This site asks a binder to cover a patch of aromatic and aliphatic side chains while also satisfying the lysine, arginine, amide and backbone groups around it. Burying the patch is favorable, but any polar group that loses its water in the process needs a new partner. The target is an HTH luxR-type domain-containing protein from Eubacteriales, possibly a single domain of it, and the binder is an antibody Fv.

Target sequence: MLTRSEVVVSKSHYNEIANKYKLTKRERQLGFLKLAGFSNYRITQCYGISVMTVKKHFTHIYEKMFVHGRKEFVQLFEEEIKIV

Starting Fv: VH: QVQLVQSGAEVKKPGSSVKVSCKASGGFKPLYSIHWVRQAPGQGLEWMGEIFHFVELIDYNQRFKGRVTITADESTSTAYMELSSLRSEDTAVYYCARGNYSTTSGAMDIWGQGTLVTVSS VL: DIVMTQTPLSLSVTPGQPASISCRSSQSLLDDNGNTLLHWYLQKPGQSPQLLIYEVSNRASGVPDRFSGSGSGTDFTLKISRVEAEDVGVYYCMQLLTPQRTFGQGTKLEIK

Folding the sequences together gives this model.
């Protein structure tokens, strides 16, 4: 099991990937929180929105990025981002 | 080596404001946040708020929300905490701490040296 | 707010003996990713706090293996297998499950 203990992302590379898949500003923010390991529960508390709304956002993000869930989403960034 | 270096001690009058700075020597990184925590003399730790600058997310302890403002300046890698309407009960050491979302789920793995703020009439 | 309750609030330990500190939360600290967001900090006399254990049982870098953490749900324990003089200070548990982060009251460890 990967601990996901080391997700290394540059600001410019994250934004390049987000632009490539045409993520909205909100989708870009939520996607980054998912990379940071935020639970859906925490996201609901930070933004005052329902868990169903959070799940809908991620379903749409995953569809835009052609991934099937959180694991593939995280892997996409790990494989496309080189951080120094 | 990453260090958080805070501004120096301050003596303030009741009713005034104080702004404490916290500079990250290694710079701001996307998966790092800055927490602010205070400790009154002889007391425990009290969380004040957290700024996650990359996603423009700021959370405040509600007991301070009306009096505390947390900001960050990415160009200088410096976070700020401003506490207004100071009272004698606000006399405390104020710490900044790095929340590490890369490895520890946001736990505060690096702490500044602390800034003593004394509020006296 | 999630209330974090530590017991005991103070303990005095003979060098070489074990110590155990309890932390109880007013609700489960398990998130929907399967992580339990309970952390331990140590503040040695005259120093800033330092991270000791994160996510219940993971030792932070440089923390001796005589420190261990355990627990789940709402009940957590920090253990020191053999207390040394350098372990003196105040131990705090903290939850990061909710944006309203909260600390326990602290447990002061002394050598007798």
């Amino acid at each position: 099991m990967l601990t996901r203990s080391e997700v290394v992302v540059s600001k410019s590379h994250y934004n390049e990937i987000a632009n490539k898949y045409k993520l909205t500003k909100r989708e870009r923010q939520l996607g980054f929180l998912k990379l940071a390991g935020f639970s859906n529960y925490r996201i609901t508390q930070c933004y005052g929105i329902s868990v169903m709304t959070v799940k809908k956002h991620f379903t749409h993000i995953y569809e835009k990025m052609f991934v099937h869930g959180r694991k593939e989403f995280v892997q996409l960034f790990e494989e496309e981002i080189k951080i120094v | 080596q990453v260090q958080l270096v805070q501004s120096g001690a301050e003596v303030k009058k009741p009713g005034s404001s104080v702004k404490v700075s916290c500079k990250a020597s290694g710079g701001f990184k996307p998966l790092y946040s800055i927490h602010w925590v205070r400790q009154a003399p002889g007391q425990g730790l009290e969380w004040m708020g957290e700024i996650f600058h990359f996603v423009e997310l700021i959370d405040y302890n509600q007991r301070f929300k009306g009096r505390v403002t947390i900001t960050a300046d990415e160009s200088t890698s410096t976070a700020y905490m401003e506490l207004s309407s100071l009272r004698s009960e606000d006399t405390a050491v104020y710490y900044c701490a790095r929340g590490n979302y890369s490895t520890t789920s946001g736990a505060m793995d690096i702490w500044g040296q602390g800034t003593l703020v004394t509020v006296s009439s | 707010d999630i209330v974090m309750t530590q017991t005991p609030l103070s303990l005095s330990v003979t060098p070489g003996q074990p110590a155990s500190i309890s932390c109880r939360s007013s609700q489960s600290l398990l998130d929907d990713n399967g992580n339990t967001l309970l952390h331990w900090y140590l503040q040695k006399p005259g120093q800033s706090p330092q991270l000791l254990i994160y996510e219940v049982s993971n030792r932070a870098s440089g923390v001796p293996d005589r420190f261990s953490g355990s627990g789940s749900g709402t009940d957590f324990t920090l253990k020191i297998s053999r207390v040394e003089a350098e372990d003196v200070g105040v131990y705090y548990c903290m939850q990061l499950l909710t944006p309203q982060r909260t600390f326990g009251q602290g447990t002061k460890l002394e050598i007798k």

All structures and binding effects here are computed estimates that experiments would have to confirm. Binder residues are marked HC (heavy chain) or LC (light chain) and numbered sequentially along each chain.

In the starting model, the first lead, CDR-H1 and CDR-H2 cover target Phe32, Leu33, Ala36 and Phe38. HC Glu50, Glu56 and Glu74 form salt bridges with target Arg42, Lys25 and Lys11, respectively. CDR-L1 follows target Gly37 to Tyr41, and CDR-L3 meets target Tyr41, Gln45 and Cys46.

## Variant 1: HC L31V, HC F52V, LC L97Q

The sequence containing HC L31V, HC F52V and LC L97Q is predicted to bind the target more loosely than the start, which remains the lead. HC Leu31 reaches target Val7, Phe32 and Ala36, whereas valine keeps only Phe32. HC Phe52 spans target Phe32, Leu33, Ala36 and Phe38, but valine merely grazes the phenylalanines. LC Gln97 also gives up most of leucine's contact with target Tyr41. Reduced hydrophobic burial is the likely cost, though each mutation's share is unknown.

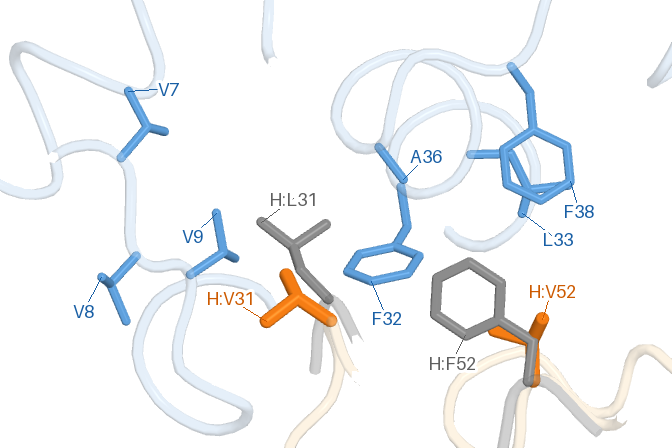
HC L31V and F52V near target Val7, Phe32, Leu33, Ala36 and Phe38, with old side chains gray, new ones orange and target residues blue. These views use one predicted model apiece and draw its polar contacts as dashes; the text follows the consensus of the predictions, so the two can differ.

## Variant 2: LC P99V

The LC P99V mutant should bind more avidly than the current lead, and takes its place. Both residues rest against target Gln45 and Cys46, but valine adds a backbone hydrogen bond to Gln45. Proline has no amide hydrogen, so replacing it plausibly frees a donor while keeping a compact nonpolar side chain. Elsewhere, contact with target Leu33 passes from HC Val55 to HC Leu57.

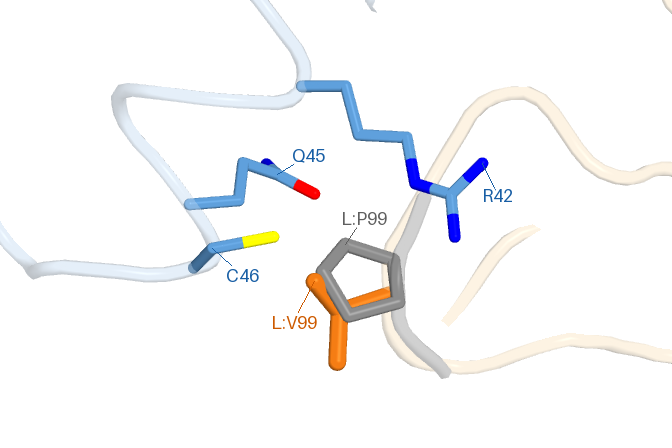
LC P99V beside target Arg42, Gln45 and Cys46.

## Variant 3: LC D32E

Assessed for binding, the LC D32E variant is computed to hold the target about as strongly as the current lead, and is not kept. Glutamate preserves aspartate's contacts with target Ser39 and Asn40 and its hydrogen bonds to the Asn40 and Tyr41 backbone. It adds a bond to Asn40, and HC Val55 regains target Leu33. The cost of ordering a longer side chain may offset these gains.

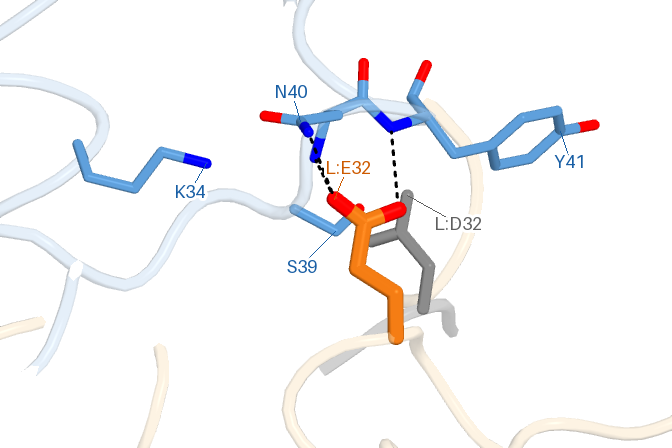
LC D32E beside target Ser39, Asn40 and Tyr41.

## Variant 4: HC V55I, LC D32I, LC N33D

What HC V55I, LC D32I and LC N33D do together is sharply reduce predicted binding, so the lead stands. The complex cannot be modelled reliably, leaving the new contacts unknown. In the lead, the HC Val55 backbone bonds to target Gln29, while LC Asp32 and Asn33 bond to the target's main chain. Isoleucine cannot reproduce aspartate's side-chain hydrogen bonds, which is one possible cause.

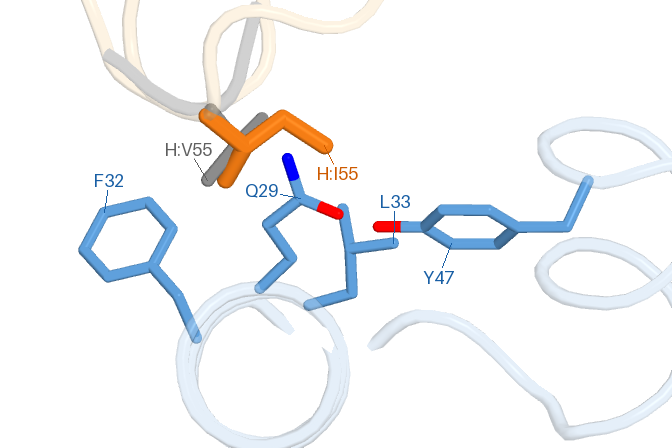
HC V55I with target Gln29, Phe32, Leu33 and Tyr47.

## Variant 5: LC D32P, LC N33D

Under LC D32P and N33D, predicted affinity moves steeply downward, and neither is retained. LC Pro32 touches target Tyr41 but lacks aspartate's bonds to the Asn40 and Tyr41 backbone. LC Asp33 stays against target Ser39 but loses the bond to the Gly37 backbone, probably because a carboxylate cannot donate as asparagine's amide does. HC Tyr101 also stops packing against target Arg42. Leaving backbone groups unpaired seems costly, although the mutations are not separated.

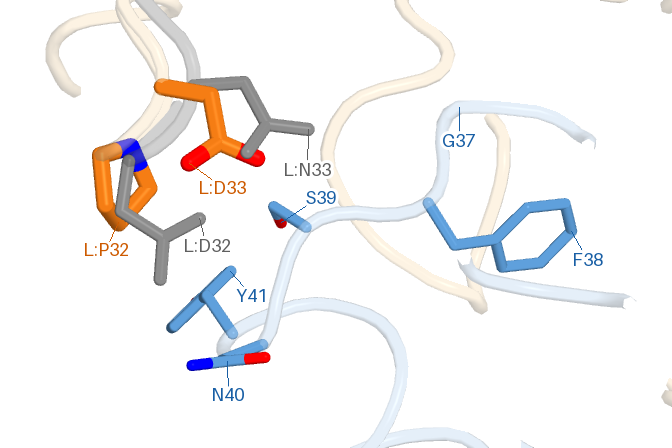
LC D32P and N33D along target Gly37 to Tyr41.

## Variant 6: LC D32E, LC T98D

The sequence containing LC D32E and T98D is predicted to bind more tightly and becomes the current lead. Where LC Thr98 simply lies against target Tyr41, aspartate hydrogen-bonds to Tyr41 and Gln45, both good donors for a carboxylate. LC Glu32 trades the bond to the target Tyr41 backbone for another to Asn40. Since D32E alone makes little difference to the same lead, T98D probably supplies the gain, at least in the presence of LC Glu32.

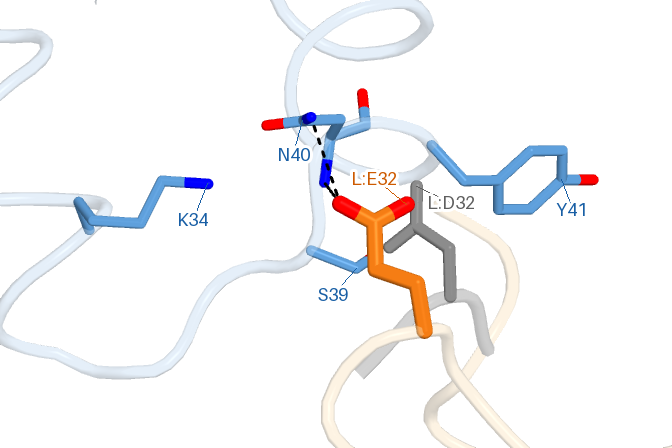
LC D32E with target Lys34, Ser39, Asn40 and Tyr41.

## Variant 7: HC L57Y, HC Y101D, LC R101Q

The mutant with HC L57Y, HC Y101D and LC R101Q should bind far less avidly than the current lead, and is dropped. No trustworthy bound arrangement emerges, so only the old contacts offer clues. HC Leu57 sits against target Leu33 and Cys46, where tyrosine may be too bulky. HC Tyr101 covers target Ala36 and Phe38, poor neighbors for a carboxylate. Removing LC Arg101 might ease repulsion from target Arg42, but any such benefit is hidden.

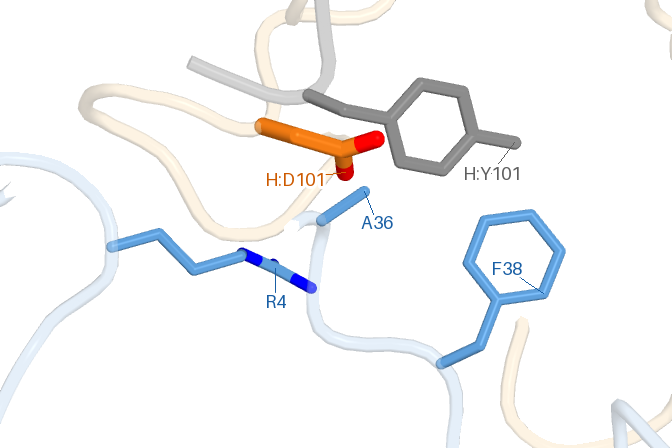
HC Y101D with target Arg4, Ala36 and Phe38.

## Variant 8: HC E50I, LC S57V, LC N58Y

The variant combining HC E50I, LC S57V and LC N58Y is computed to bind much less strongly than the current lead, which stays. HC Ile50 forfeits glutamate's salt bridge to target Arg42 and finds no steady partner. LC Val57 loses a faint contact with target Met1, while LC Tyr58 engages target Leu2 more fully. HC Phe52 also leaves target Ala36, and LC Val99 loses its bond to target Gln45. The missing salt bridge is the likeliest cause, but E50I is not tested alone.

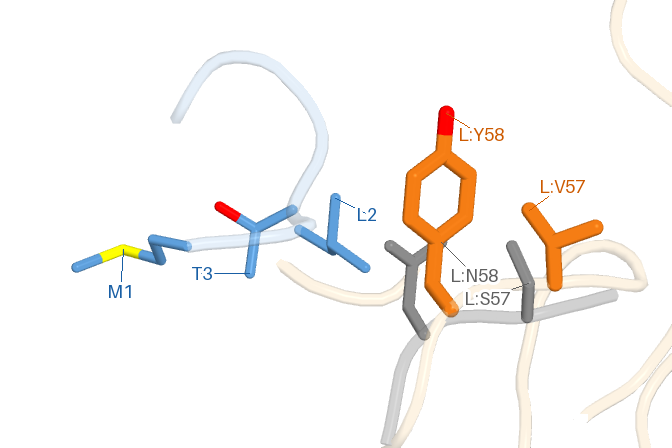
LC S57V and N58Y near target Met1, Leu2 and Thr3.

## Variant 9: HC P30F, HC L31Y

The net effect of HC P30F and L31Y is to reduce modelled binding, so both are set aside. HC Phe30 adds target Ser10 and Tyr14 to proline's partners, Lys11 and Phe32. HC Tyr31 exchanges target Val7 for Val8. Meanwhile HC Phe54 loses target Tyr14, and HC Phe52 and Tyr101 lose target Ala36. Together, the larger rings may win their contacts by displacing well-placed neighbors.

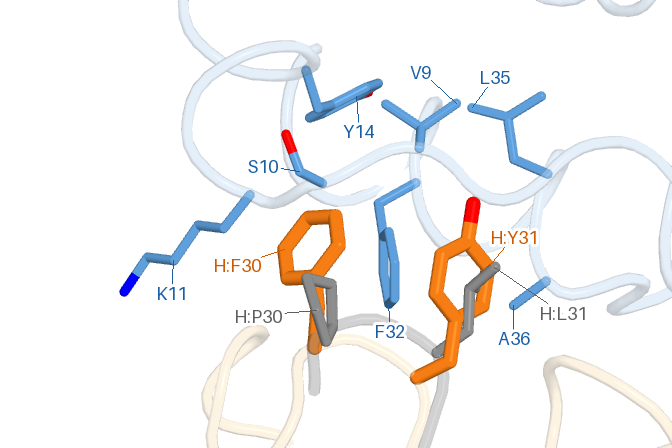
HC P30F and L31Y among target Val9, Ser10, Lys11, Tyr14, Phe32 and Ala36.

## Variant 10: LC Q27P

Under LC Q27P, predicted affinity hardly moves, and the lead is unchanged. LC Gln27 only brushes target Tyr41, and proline makes no lasting contact. This peripheral position apparently has little to lose.

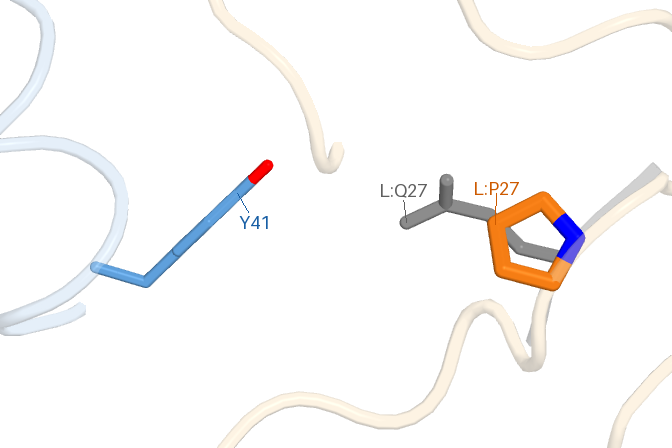
LC Q27P with target Tyr41.

## Variant 11: HC L31F, HC S33T, HC S102A

The sequence containing HC L31F, S33T and S102A is predicted to bind more tightly, and all three pass into the current lead. HC Phe31 keeps leucine's contacts with target Val9, Phe32 and Ala36 and exchanges Val7 for Leu35. Neither serine nor threonine at HC 33 steadily touches the target. HC Ala102 gives up serine's hydrogen bonds to the target Val7 backbone and only skims Glu6.

A better-filled hydrophobic patch is a reasonable explanation, but L31F is not isolated. The contrast with the earlier tyrosine could reflect its hydroxyl or the accompanying mutations.

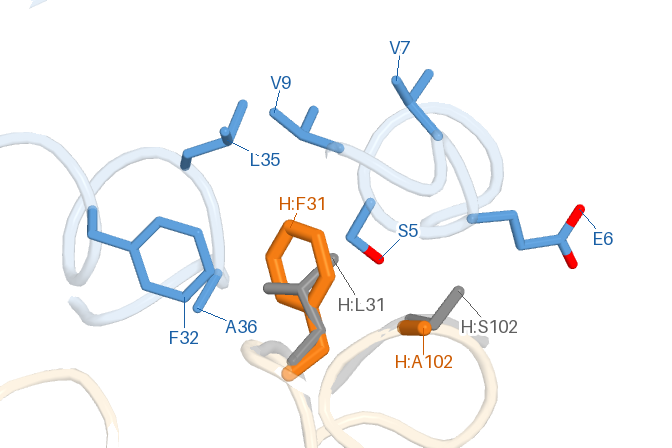
HC L31F and S102A near target Glu6, Val7, Val9, Phe32, Leu35 and Ala36.

## Variant 12: HC L57I, LC D98S

The mutant with HC L57I and LC D98S should bind less avidly than the current lead, and is not adopted. HC Ile57 retains target Leu33 and Cys46 and adds Tyr47. LC Ser98 loses aspartate's hydrogen bonds to target Tyr41 and Gln45, scarcely reaching the latter. This agrees with a useful carboxylate at LC 98, although a penalty from isoleucine's branching cannot be excluded.

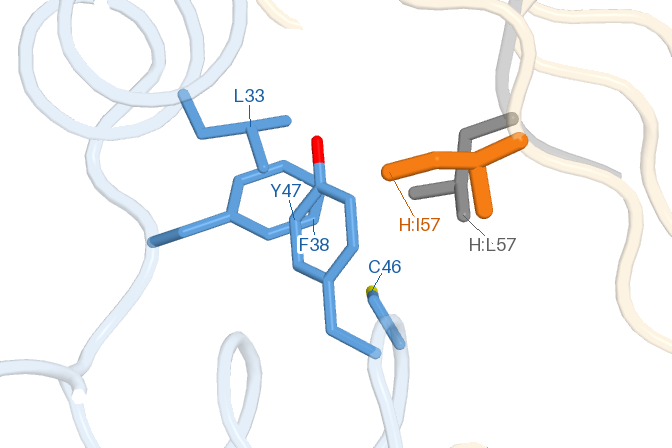
HC L57I among target Leu33, Phe38, Cys46 and Tyr47.

## Variant 13: LC E32L

Assessed against the current lead, the LC E32L variant is computed to bind far less strongly, so glutamate stays. Leucine loses the hydrogen bonds to target Asn40 and keeps only a glancing contact with Ser39. LC Asp98 also loses its bond to target Tyr41, and a new contact between HC Leu57 and target Tyr47 does not compensate. This single mutation suggests that LC 32 needs a hydrogen-bond acceptor. That would explain why aspartate and glutamate are interchangeable, while variants with isoleucine, proline or leucine all fare poorly.

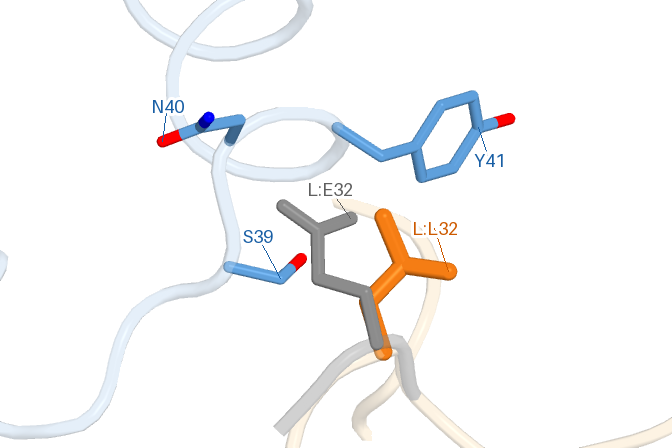
LC E32L beside target Ser39, Asn40 and Tyr41.

## Variant 14: HC F52L

What HC F52L does is reduce expected binding, and the lead keeps phenylalanine. The ring touches target Phe32, Leu33 and Phe38, whereas leucine reaches only Phe38. HC Phe31 also loses target Val9, though HC Ala102 gains a main-chain bond with target Ser5. As the earlier valine also suggests, this position seems to need the breadth of a ring as well as hydrophobicity.

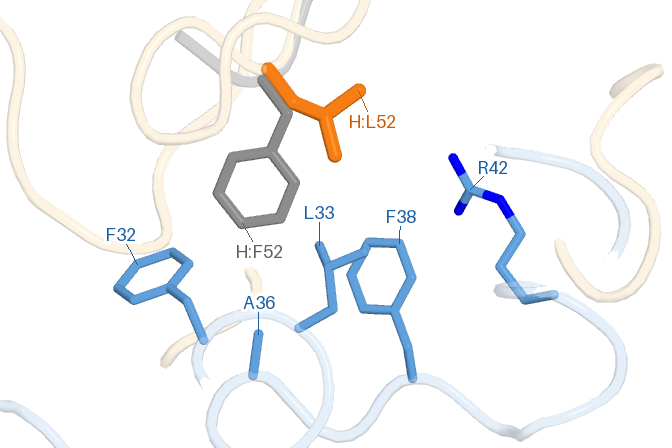
HC F52L among target Phe32, Leu33, Ala36 and Phe38.

## Variant 15: HC P30G

Under HC P30G, modelled affinity moves downward, so proline is retained. Its ring lies against target Lys11 and Phe32, while glycine keeps just a trace of the Phe32 contact. Glycine may also loosen CDR-H1, making the loop costlier to order on binding.

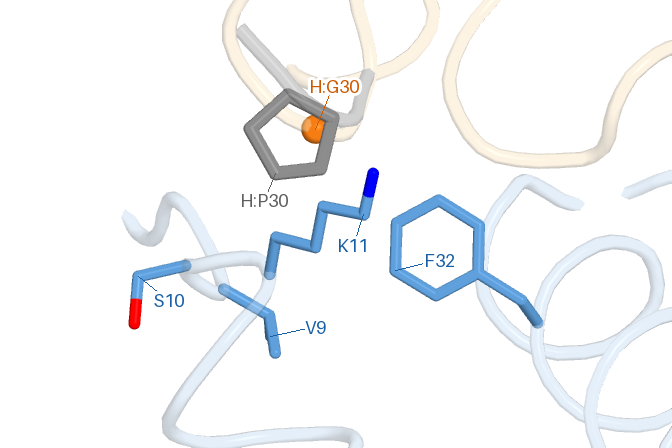
HC P30G near target Val9, Ser10, Lys11 and Phe32.

## The resulting design and what the target favors

The best design overall is variant 11, predicted to bind far better than the start and with a confidently modelled interface. It carries HC L31F, S33T and S102A with LC D32E, T98D and P99V.

Final Fv: VH: QVQLVQSGAEVKKPGSSVKVSCKASGGFKPFYTIHWVRQAPGQGLEWMGEIFHFVELIDYNQRFKGRVTITADESTSTAYMELSSLRSEDTAVYYCARGNYATTSGAMDIWGQGTLVTVSS VL: DIVMTQTPLSLSVTPGQPASISCRSSQSLLDENGNTLLHWYLQKPGQSPQLLIYEVSNRASGVPDRFSGSGSGTDFTLKISRVEAEDVGVYYCMQLLDVQRTFGQGTKLEIK

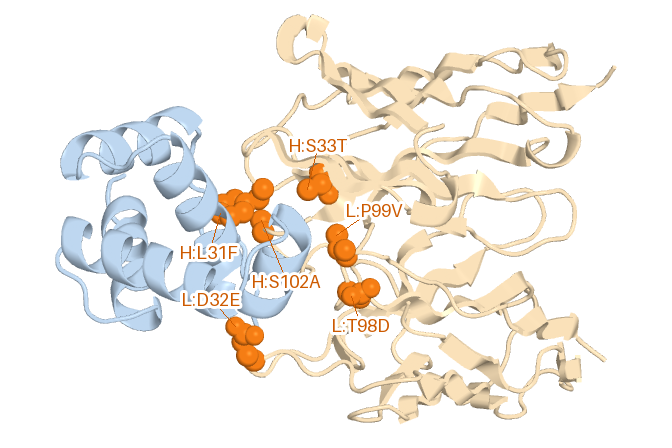
The whole final complex, with the target pale blue, the binder pale orange and side chains that differ from the start as orange spheres.

The predictions favor broad nonpolar cover of the patch around target Phe32. Single mutations support phenylalanine at HC 52 and proline at HC 30, while phenylalanine at HC 31 is supported only in combination. HC Phe54, Val55, Leu57 and Tyr101 complete the modelled cover.

Around the patch, they favor matched polar partners: a carboxylate at LC 32 for target Asn40, aspartate at LC 98 for target Tyr41 and Gln45, and valine at LC 99, whose backbone can bond to Gln45. With less direct evidence, they favor keeping LC Asn33 for the target Gly37 backbone and HC Glu50 for target Arg42, which also pairs with HC Asp59 in the final model.

They argue against shrinking the central hydrophobic residues, enlarging HC 30 and 31 together, and putting nonpolar side chains in place of paired carboxylates. An added contact is best judged alongside what its neighbors lose.